# Minibinder design against a sigma-70 region 4 protein from Sphingobium baderi

This site asks a binder to cover exposed aromatic and aliphatic side chains while satisfying the charges among them. Its mostly helical surface runs from an acidic stretch containing tryptophan and phenylalanine to an arginine-rich stretch containing tyrosine and leucine. The target is an RNA polymerase sigma factor 70 region 4 type 2 domain-containing protein from Sphingobium baderi, possibly just one domain of it.

Target sequence: MKSPVMSLPEDEDWDALFDLPHLTQRAYYLHRRNRLTVEQAAQRLGITREQADSYIRIAHRHVVAPYVN

Starting 92-residue minibinder: SPELAARHLAMSLEVAEVLFPQSDRLHDLIAKVRSGELTREEALAKAEAVLEESKAAVRRIMAENPEVSSEELLEEQLRELRRMYEKAKRKL

Predicted starting complex, target first:
Amino acid sequence: MKSPVMSLPEDEDWDALFDLPHLTQRAYYLHRRNRLTVEQAAQRLGITREQADSYIRIAHRHVVAPYVN
Amino acid sequence: SPELAARHLAMSLEVAEVLFPQSDRLHDLIAKVRSGELTREEALAKAEAVLEESKAAVRRIMAENPEVSSEELLEEQLRELRRMYEKAKRKL
């Protein structure tokens, strides 16, 4: 089974979020840094769970790109 | 402890409420330089003020929550604020 390529240095790439749209940036930060569930992040931002999930996947891909070939 | 975990989460969310506006304000400054509303020099001075305000806010939040903060966590958060500022500065 293929492992997700989801490893991220905990404290080094948060500035990578700067280039992302507002809600994408915030959803990812709330989920990964603040450890909110996708649903909790969605509720805090006033968006749907599906939107938050989509934004988090986009942000994660962006942030981990330097570590995936 | 559930109580400490809840306090840590609450504090970390307060810190996020500093980081998110820092990002917004820095993006606004970049846009104003690109539109010609501000010179690069003017925007840089304002960006430095944003960084210093954000650092002060994070220090206050952590000082108000000593049971769930540490010098290491504070240094980490200040580094995040600075890295974001440096990234914005390179775009000015």

All structures and outcomes here are computed predictions, unverified by measurement. The binder meets the target with helices 1 and 3. Each variant is built on the best design so far, the incumbent, and compared with it. Mutations always refer to the binder.

## E17D+F20L+A88R

E17D+F20L+A88R: a much worse binder, by prediction. In the incumbent, helix 1 pairs Glu17 with target Arg44 and rests Phe20 against target Arg26, Tyr29 and Leu30, while Ala88 in helix 3 touches target Phe18. The variant has no reliable placement. Shortened reach at 17, a lost ring at 20 and crowding at 88 could each contribute.

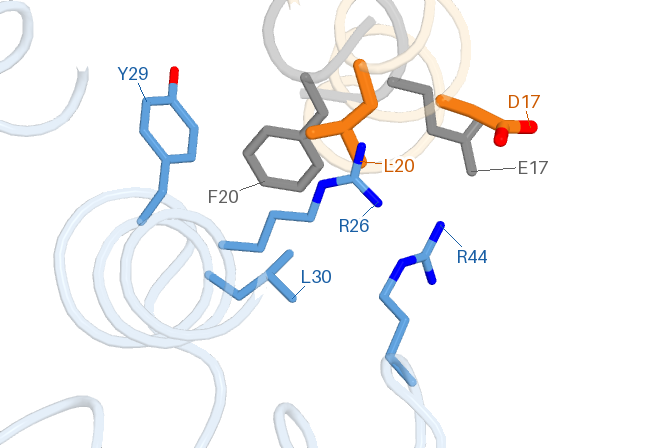
F20L and E17D near target Arg26, Tyr29, Leu30 and Arg44, with the variant laid onto the earlier pose, old side chains in gray, new ones in orange and target residues in blue. In every panel, a dashed line is a polar contact in that particular model; the text goes by what most predictions agree on, which may be fewer bonds.

## L19M+F20Y+Q77E

L19M+F20Y+Q77E makes predicted binding far weaker. Binder Leu19 originally lies against target Tyr29, next to Phe20, and binder Gln77 only grazes target Tyr29 and Arg33. The model cannot position this variant with confidence, so its contacts offer no way to divide the blame.

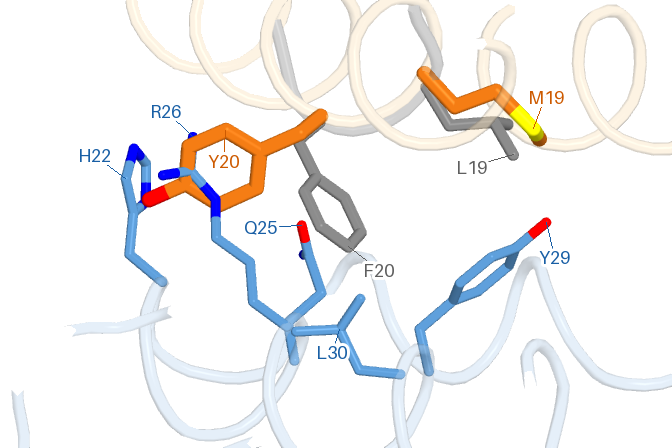
F20Y and L19M, laid onto the earlier pose, near target His22, Gln25, Arg26, Tyr29 and Leu30.

## F20Y

Variant F20Y has far lower predicted affinity than the incumbent. One added hydroxyl leaves the complex without a dependable pose, which would suffice to explain the preceding result. The space among target Arg26, Tyr29 and Leu30 may be too tight for the hydroxyl, or may bury it without a partner.

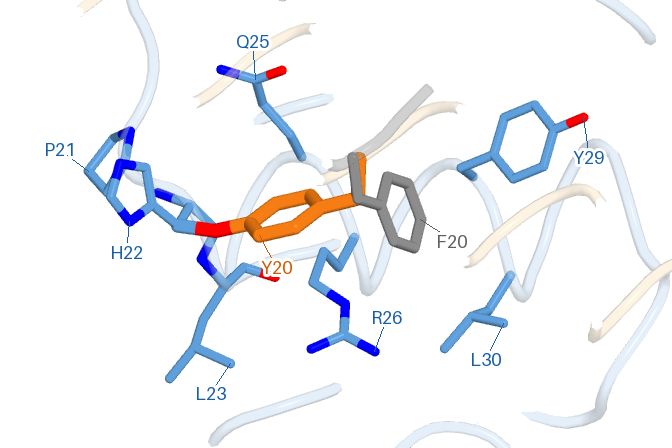
F20Y with target Pro21, His22, Leu23, Gln25, Arg26, Tyr29 and Leu30.

## H27W

The bottom line on H27W is poorer predicted binding. Like the histidine it replaces in helix 1, tryptophan lies against target Phe18 and hydrogen-bonds to its backbone. The bigger ring gains no new partner, and binder Glu80 loses its hydrogen bond to target Trp14. Bulk may disturb the fit, though the contacts do not establish a cause.

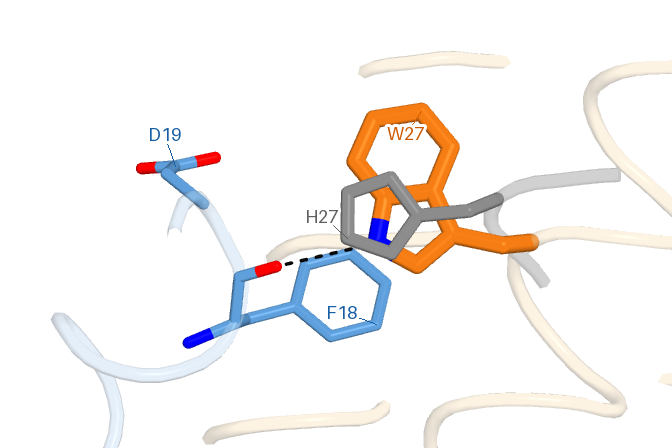
H27W beside target Phe18 and Asp19.

## D24E+E80K

D24E+E80K: a far worse binder in the model. In the incumbent, Asp24 hydrogen-bonds to target His22 and pairs with target Arg26. Binder Glu80 hydrogen-bonds to target Trp14 and Tyr29 and pairs with target Arg33. No credible complex emerges for the variant. Lysine can neither accept those bonds nor attract arginine, making it the likelier culprit, but the longer acid at 24 may also matter.

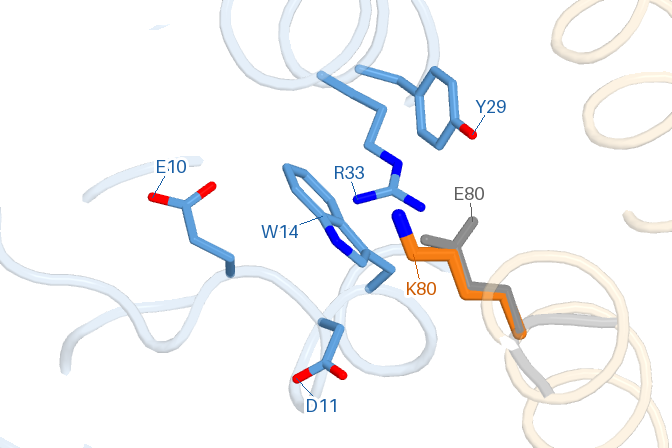
E80K, laid onto the earlier pose, near target Glu10, Asp11, Trp14, Tyr29 and Arg33.

## M62A+Q77Y

M62A+Q77Y makes predicted binding stronger, and both mutations are carried forward. Position 62, in binder helix 2, has no consistent target contact before or after. In helix 3, Tyr77 brushes only target Arg33, where glutamine also brushed Tyr29. The contacts do not explain the gain. The hydrogen bond from binder Glu80 to target Trp14 disappears here too, so that bond seems dispensable.

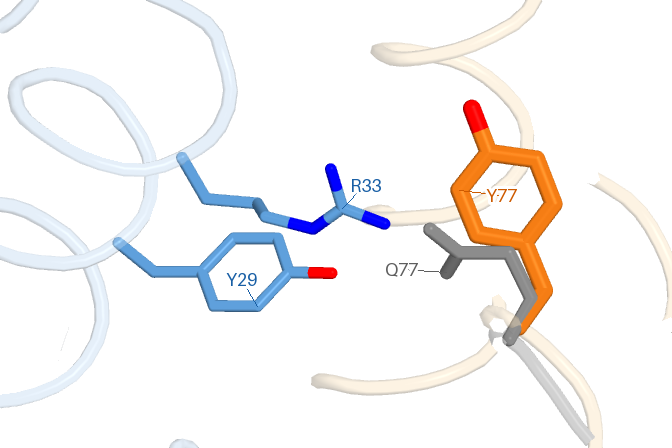
Q77Y beside target Tyr29 and Arg33.

## A16I+F20D+D24N

Variant A16I+F20D+D24N shows far lower computed affinity than the incumbent, with no trustworthy pose. All three mutations lie in helix 1. Isoleucine adds bulk where alanine meets target Tyr29, aspartate replaces the Phe20 ring with a charge, and asparagine removes the charge that pairs with target Arg26. An acid at 20 might seem to suit that arginine, but probably cannot replace the nonpolar packing.

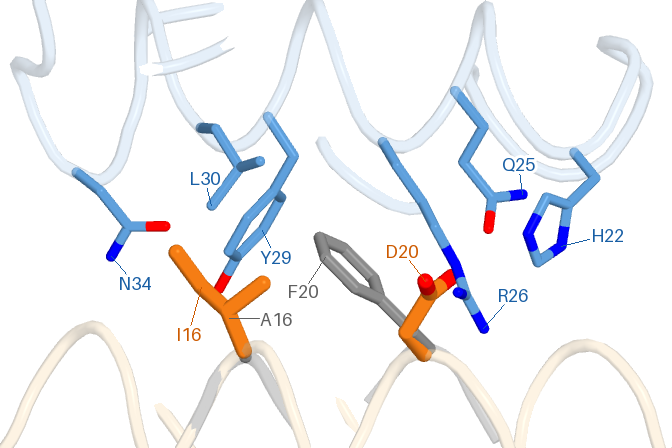
F20D and A16I, laid onto the earlier pose, near target His22, Gln25, Arg26, Tyr29, Leu30 and Asn34.

## P21E

For P21E, the bottom line is improved predicted binding, and the variant becomes the incumbent. Binder Pro21 only skims target Arg26, and Glu21 makes no lasting contact, so the effect is presumably indirect. Replacing proline may ease the local backbone around binder Phe20, or the acid may favor the nearby basic surface at a distance.

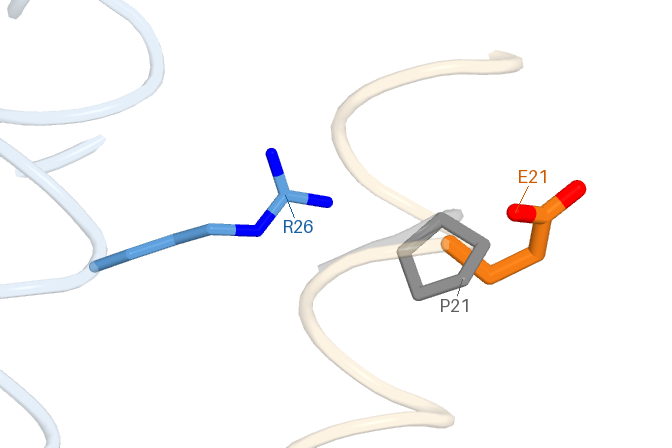
P21E near target Arg26.

## E76S

E76S: essentially no change in predicted binding, so the incumbent stays. In binder helix 3, a salt bridge to target Arg33 becomes a hydrogen bond from serine. A negative charge here appears optional, perhaps because binder Glu80 also pairs with that arginine.

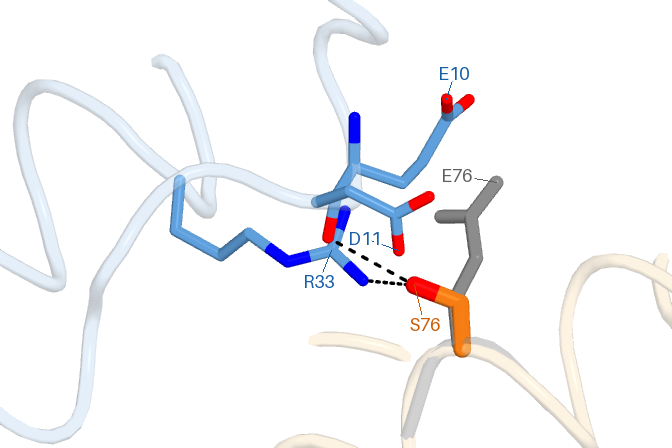
E76S near target Glu10, Asp11 and Arg33, with the old binder laid onto the new pose.

## L13E+L73P+R79H

L13E+L73P+R79H makes modelled binding much weaker. Binder Leu13 nestles against target Asn34, Leu36 and Arg44. Glutamate keeps only Arg44, adding a salt bridge, while neighboring binder Ser12 loses its hydrogen bonds to target Asn34. Positions 73 and 79 give up slight contacts with target Arg33 and Glu12, and proline may also distort helix 3. The new charge pair evidently does not offset the combined damage.

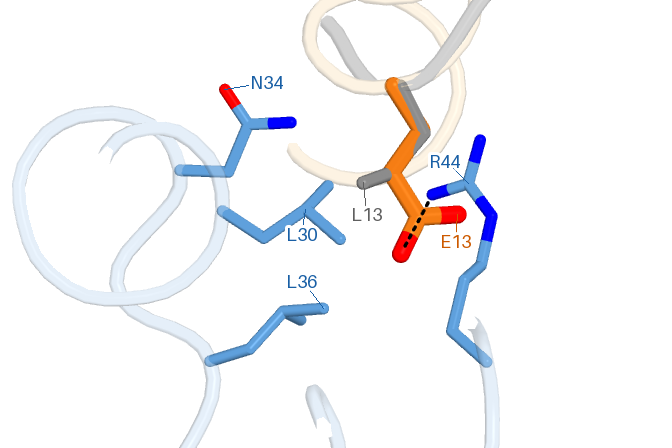
L13E with target Leu30, Asn34, Leu36 and Arg44.

## A16V+E80I

Variant A16V+E80I has lower predicted affinity than the incumbent. Binder Val16 keeps target Tyr29 and also reaches Asn34. Binder Ile80 lies against target Glu10 and Asp11, abandoning glutamate's contacts with Trp14, Tyr29 and Arg33. Binder Glu76 also loses target Arg33 and ends up near the like-charged target Glu10. Leaving the arginine without either acid is a plausible cost, although valine's share is unknown.

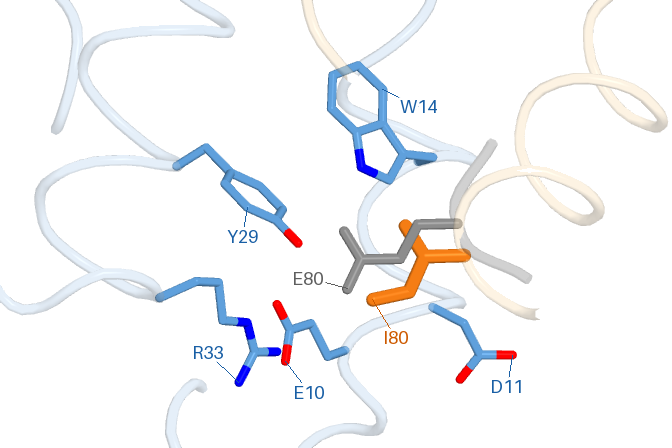
E80I with target Glu10, Asp11, Trp14, Tyr29 and Arg33.

## E48R+K55E+E76S

The bottom line on E48R+K55E+E76S is that predicted binding is largely unaffected, and the variant is not kept. Both charge reversals lie in binder helix 2, without sustained target contact. Binder Ser76 again substitutes a hydrogen bond for the salt bridge to target Arg33, consistent with its neutral result alone.

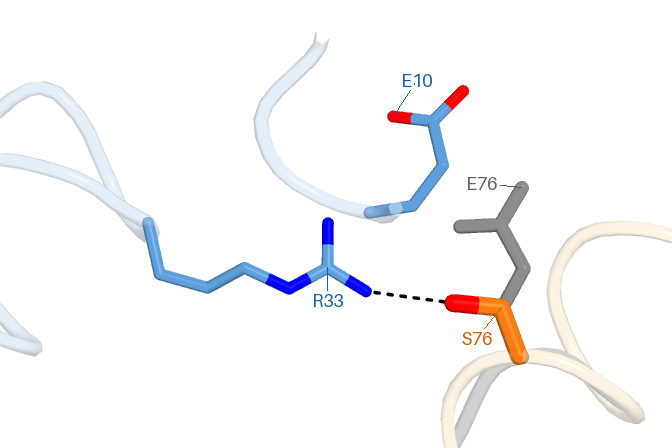
E76S beside target Glu10 and Arg33.

## A16N+L19K+S23A

A16N+L19K+S23A: a much worse predicted binder. In helix 1, Asn16 gains a hydrogen bond to target Asn34 and Lys19 gains one to target Tyr29, but the lysine approaches the positive target Arg33. Binder Ala23 cannot keep serine's bond to target Gln25. Binder Ser12 also loses its bonds to target Asn34, and binder Glu17 its bridge to target Arg44. The new bonds seem a poor trade for repulsion and lost anchors.

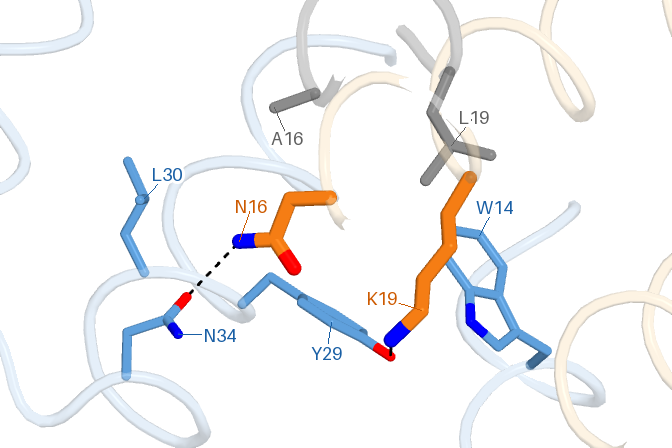
A16N and L19K with target Trp14, Tyr29, Leu30 and Asn34.

## L13I+A16G+R83H

L13I+A16G+R83H makes expected binding far weaker. Binder Ile13 contacts target Leu30 instead of Leu36, and binder Gly16 hardly reaches target Tyr29. In helix 3, His83 still touches target Asp15 but lacks arginine's salt bridge to Asp13 and hydrogen bond to the Glu12 backbone. Helix 1 appears to shift: its Glu17 switches from target Arg44 to Arg26, its Phe20 leaves target Leu30, and its Ser12 loses a backbone hydrogen bond with target Asn34. No single mutation can be blamed.

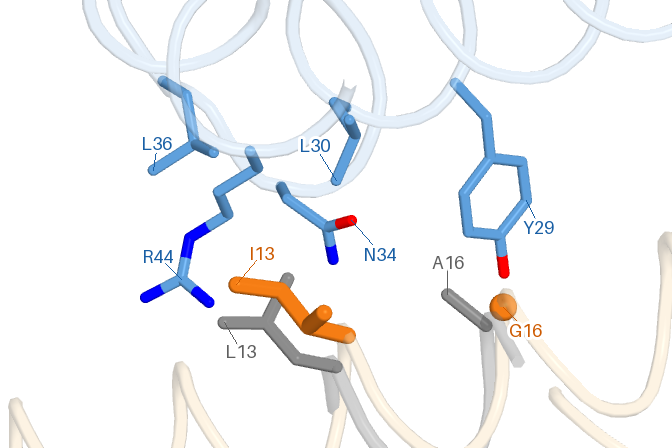
L13I and A16G with target Tyr29, Leu30, Asn34, Leu36 and Arg44.

## F20K

Variant F20K falls far below the incumbent in predicted affinity and cannot be confidently placed. Lysine removes the ring that meets target Tyr29 and Leu30 and would bring a positive charge near target Arg26. Together with F20Y, this suggests that the position needs both the shape and the nonpolar character of phenylalanine.

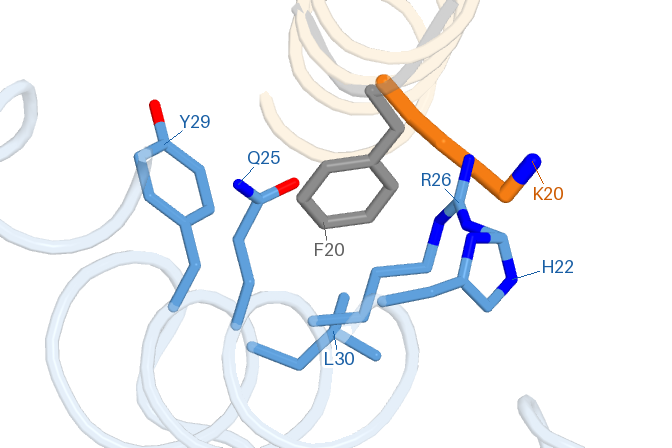
F20K, laid onto the earlier pose, near target His22, Gln25, Arg26, Tyr29 and Leu30.

## E48R+E76S+R90K

For E48R+E76S+R90K, the bottom line is improved predicted binding, and all three mutations join the incumbent. Binder positions 48 and 90 have no persistent target contact, and binder Ser76 merely grazes target Glu10 and Arg33. Elsewhere, binder Leu19 now meets target Trp14, while binder Glu80 regains its hydrogen bond to Trp14 and touches target Asp11. Binder Arg83 loses packing against target Asp15. Closer seating around the tryptophan may help. R90K is the mutation absent from the neutral variants, but it is never tested alone.

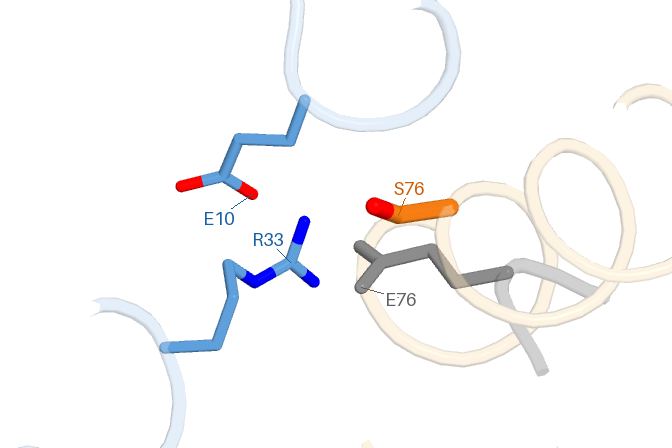
E76S near target Glu10 and Arg33.

## S23T+S76T+K87Y

S23T+S76T+K87Y: a worse binder, by prediction. Binder Thr23 keeps target Phe18 but loses the hydrogen bond to Gln25, and binder Thr76 only skims target Arg33. In helix 3, Tyr87 hydrogen-bonds to target Asp19, replacing lysine's salt bridge, and drops the bond to the target Asp15 backbone. Binder Arg79 and Glu80 both leave target Asp11, and Glu80 loses its bond to target Trp14. Weaker polar pairing probably contributes.

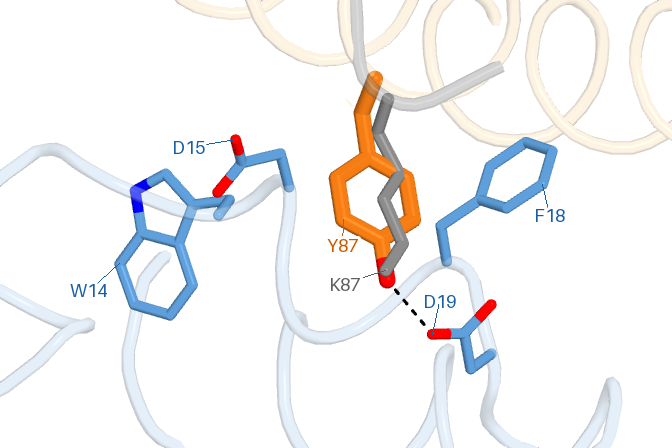
K87Y with target Trp14, Asp15, Phe18 and Asp19.

## L26Y

L26Y makes computed binding weaker. Tyrosine in helix 1 contacts target Phe18 just as leucine does. Binder Arg83 and Met84 gain packing on target Asp15, but binder Leu19 loses target Trp14, and binder Arg79 and Glu80 lose target Asp11. As with H27W, a larger ring beside target Phe18 may unsettle the neighboring contacts.

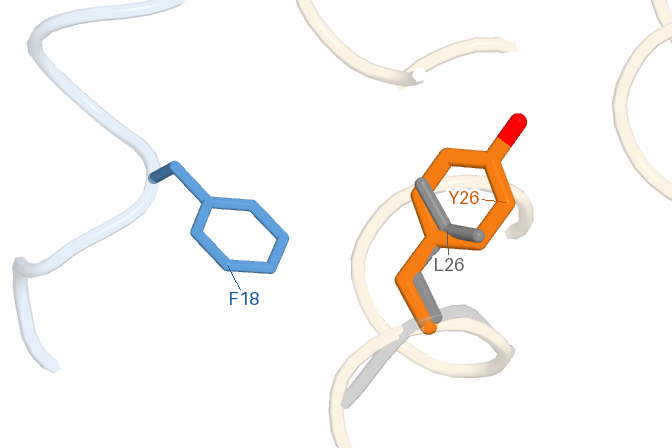
L26Y beside target Phe18.

## L19M+F20I

Variant L19M+F20I has much lower predicted affinity than the incumbent, and its placement is unreliable. It alters both binder Leu19, which spans target Trp14 and Tyr29, and binder Phe20. Branched isoleucine probably cannot reproduce the flat ring's fit against target Arg26, Tyr29 and Leu30. Methionine is only ever tested alongside a change at 20, so its own effect is unknown.

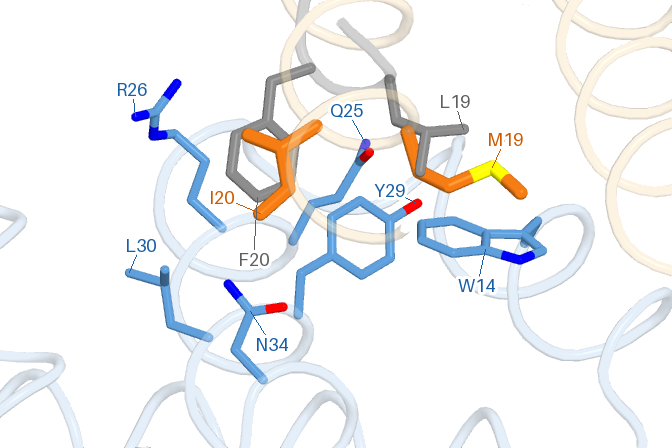
F20I and L19M, laid onto the earlier pose, near target Trp14, Gln25, Arg26, Tyr29, Leu30 and Asn34.

## The resulting design

The best design carries P21E+E48R+M62A+E76S+Q77Y+R90K. It is predicted to bind far better than the start, with a confidently modelled interface.

Its sequence: SPELAARHLAMSLEVAEVLFEQSDRLHDLIAKVRSGELTREEALAKARAVLEESKAAVRRIAAENPEVSSEELLESYLRELRRMYEKAKKKL

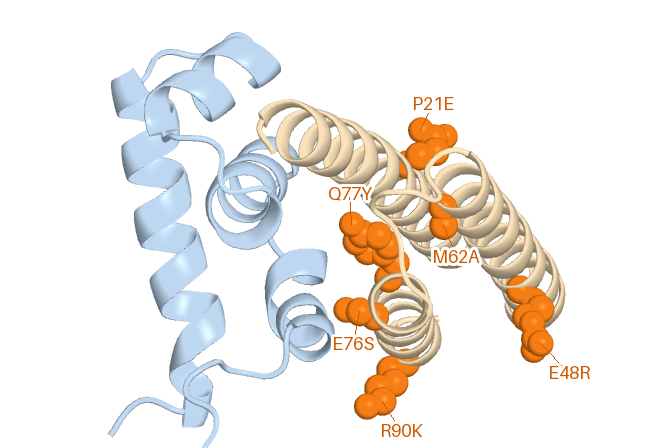
The whole final complex, with the target in pale blue, the binder in pale orange and side chains that differ from the start as orange spheres.

## What this target wants

The predictions most clearly favor phenylalanine at binder position 20, against target Arg26, Tyr29 and Leu30. Every variant replacing it loses a reliable pose, even with tyrosine. Around it they favor nonpolar Leu13, Ala16 and Leu19 on the binder, although these are changed only in combinations. Target Phe18 is covered by binder Leu26, His27, Ile30, Met84 and Ala88, and larger rings at 26 or 27 are disfavored.

The favored designs also keep matched polar partners. Binder Glu17, Asp24 and Glu80 pair with target Arg44, Arg26 and Arg33, respectively. Binder Arg83 pairs with target Asp15, and binder Lys87 and Lys91 with target Asp19. Binder Ser12 and Ser23 hydrogen-bond to target Asn34 and Gln25. The acid at binder position 76 is dispensable, whereas variants lacking the one at 80 fare worse.

On these predictions, avoid burying polar groups in the nonpolar patch, placing lysine near the target's arginines, or sacrificing established packing for a new polar bond. The modelled gains come from mutations at the rim or away from the target, including glutamate for proline at binder position 21, with the central side chains left intact.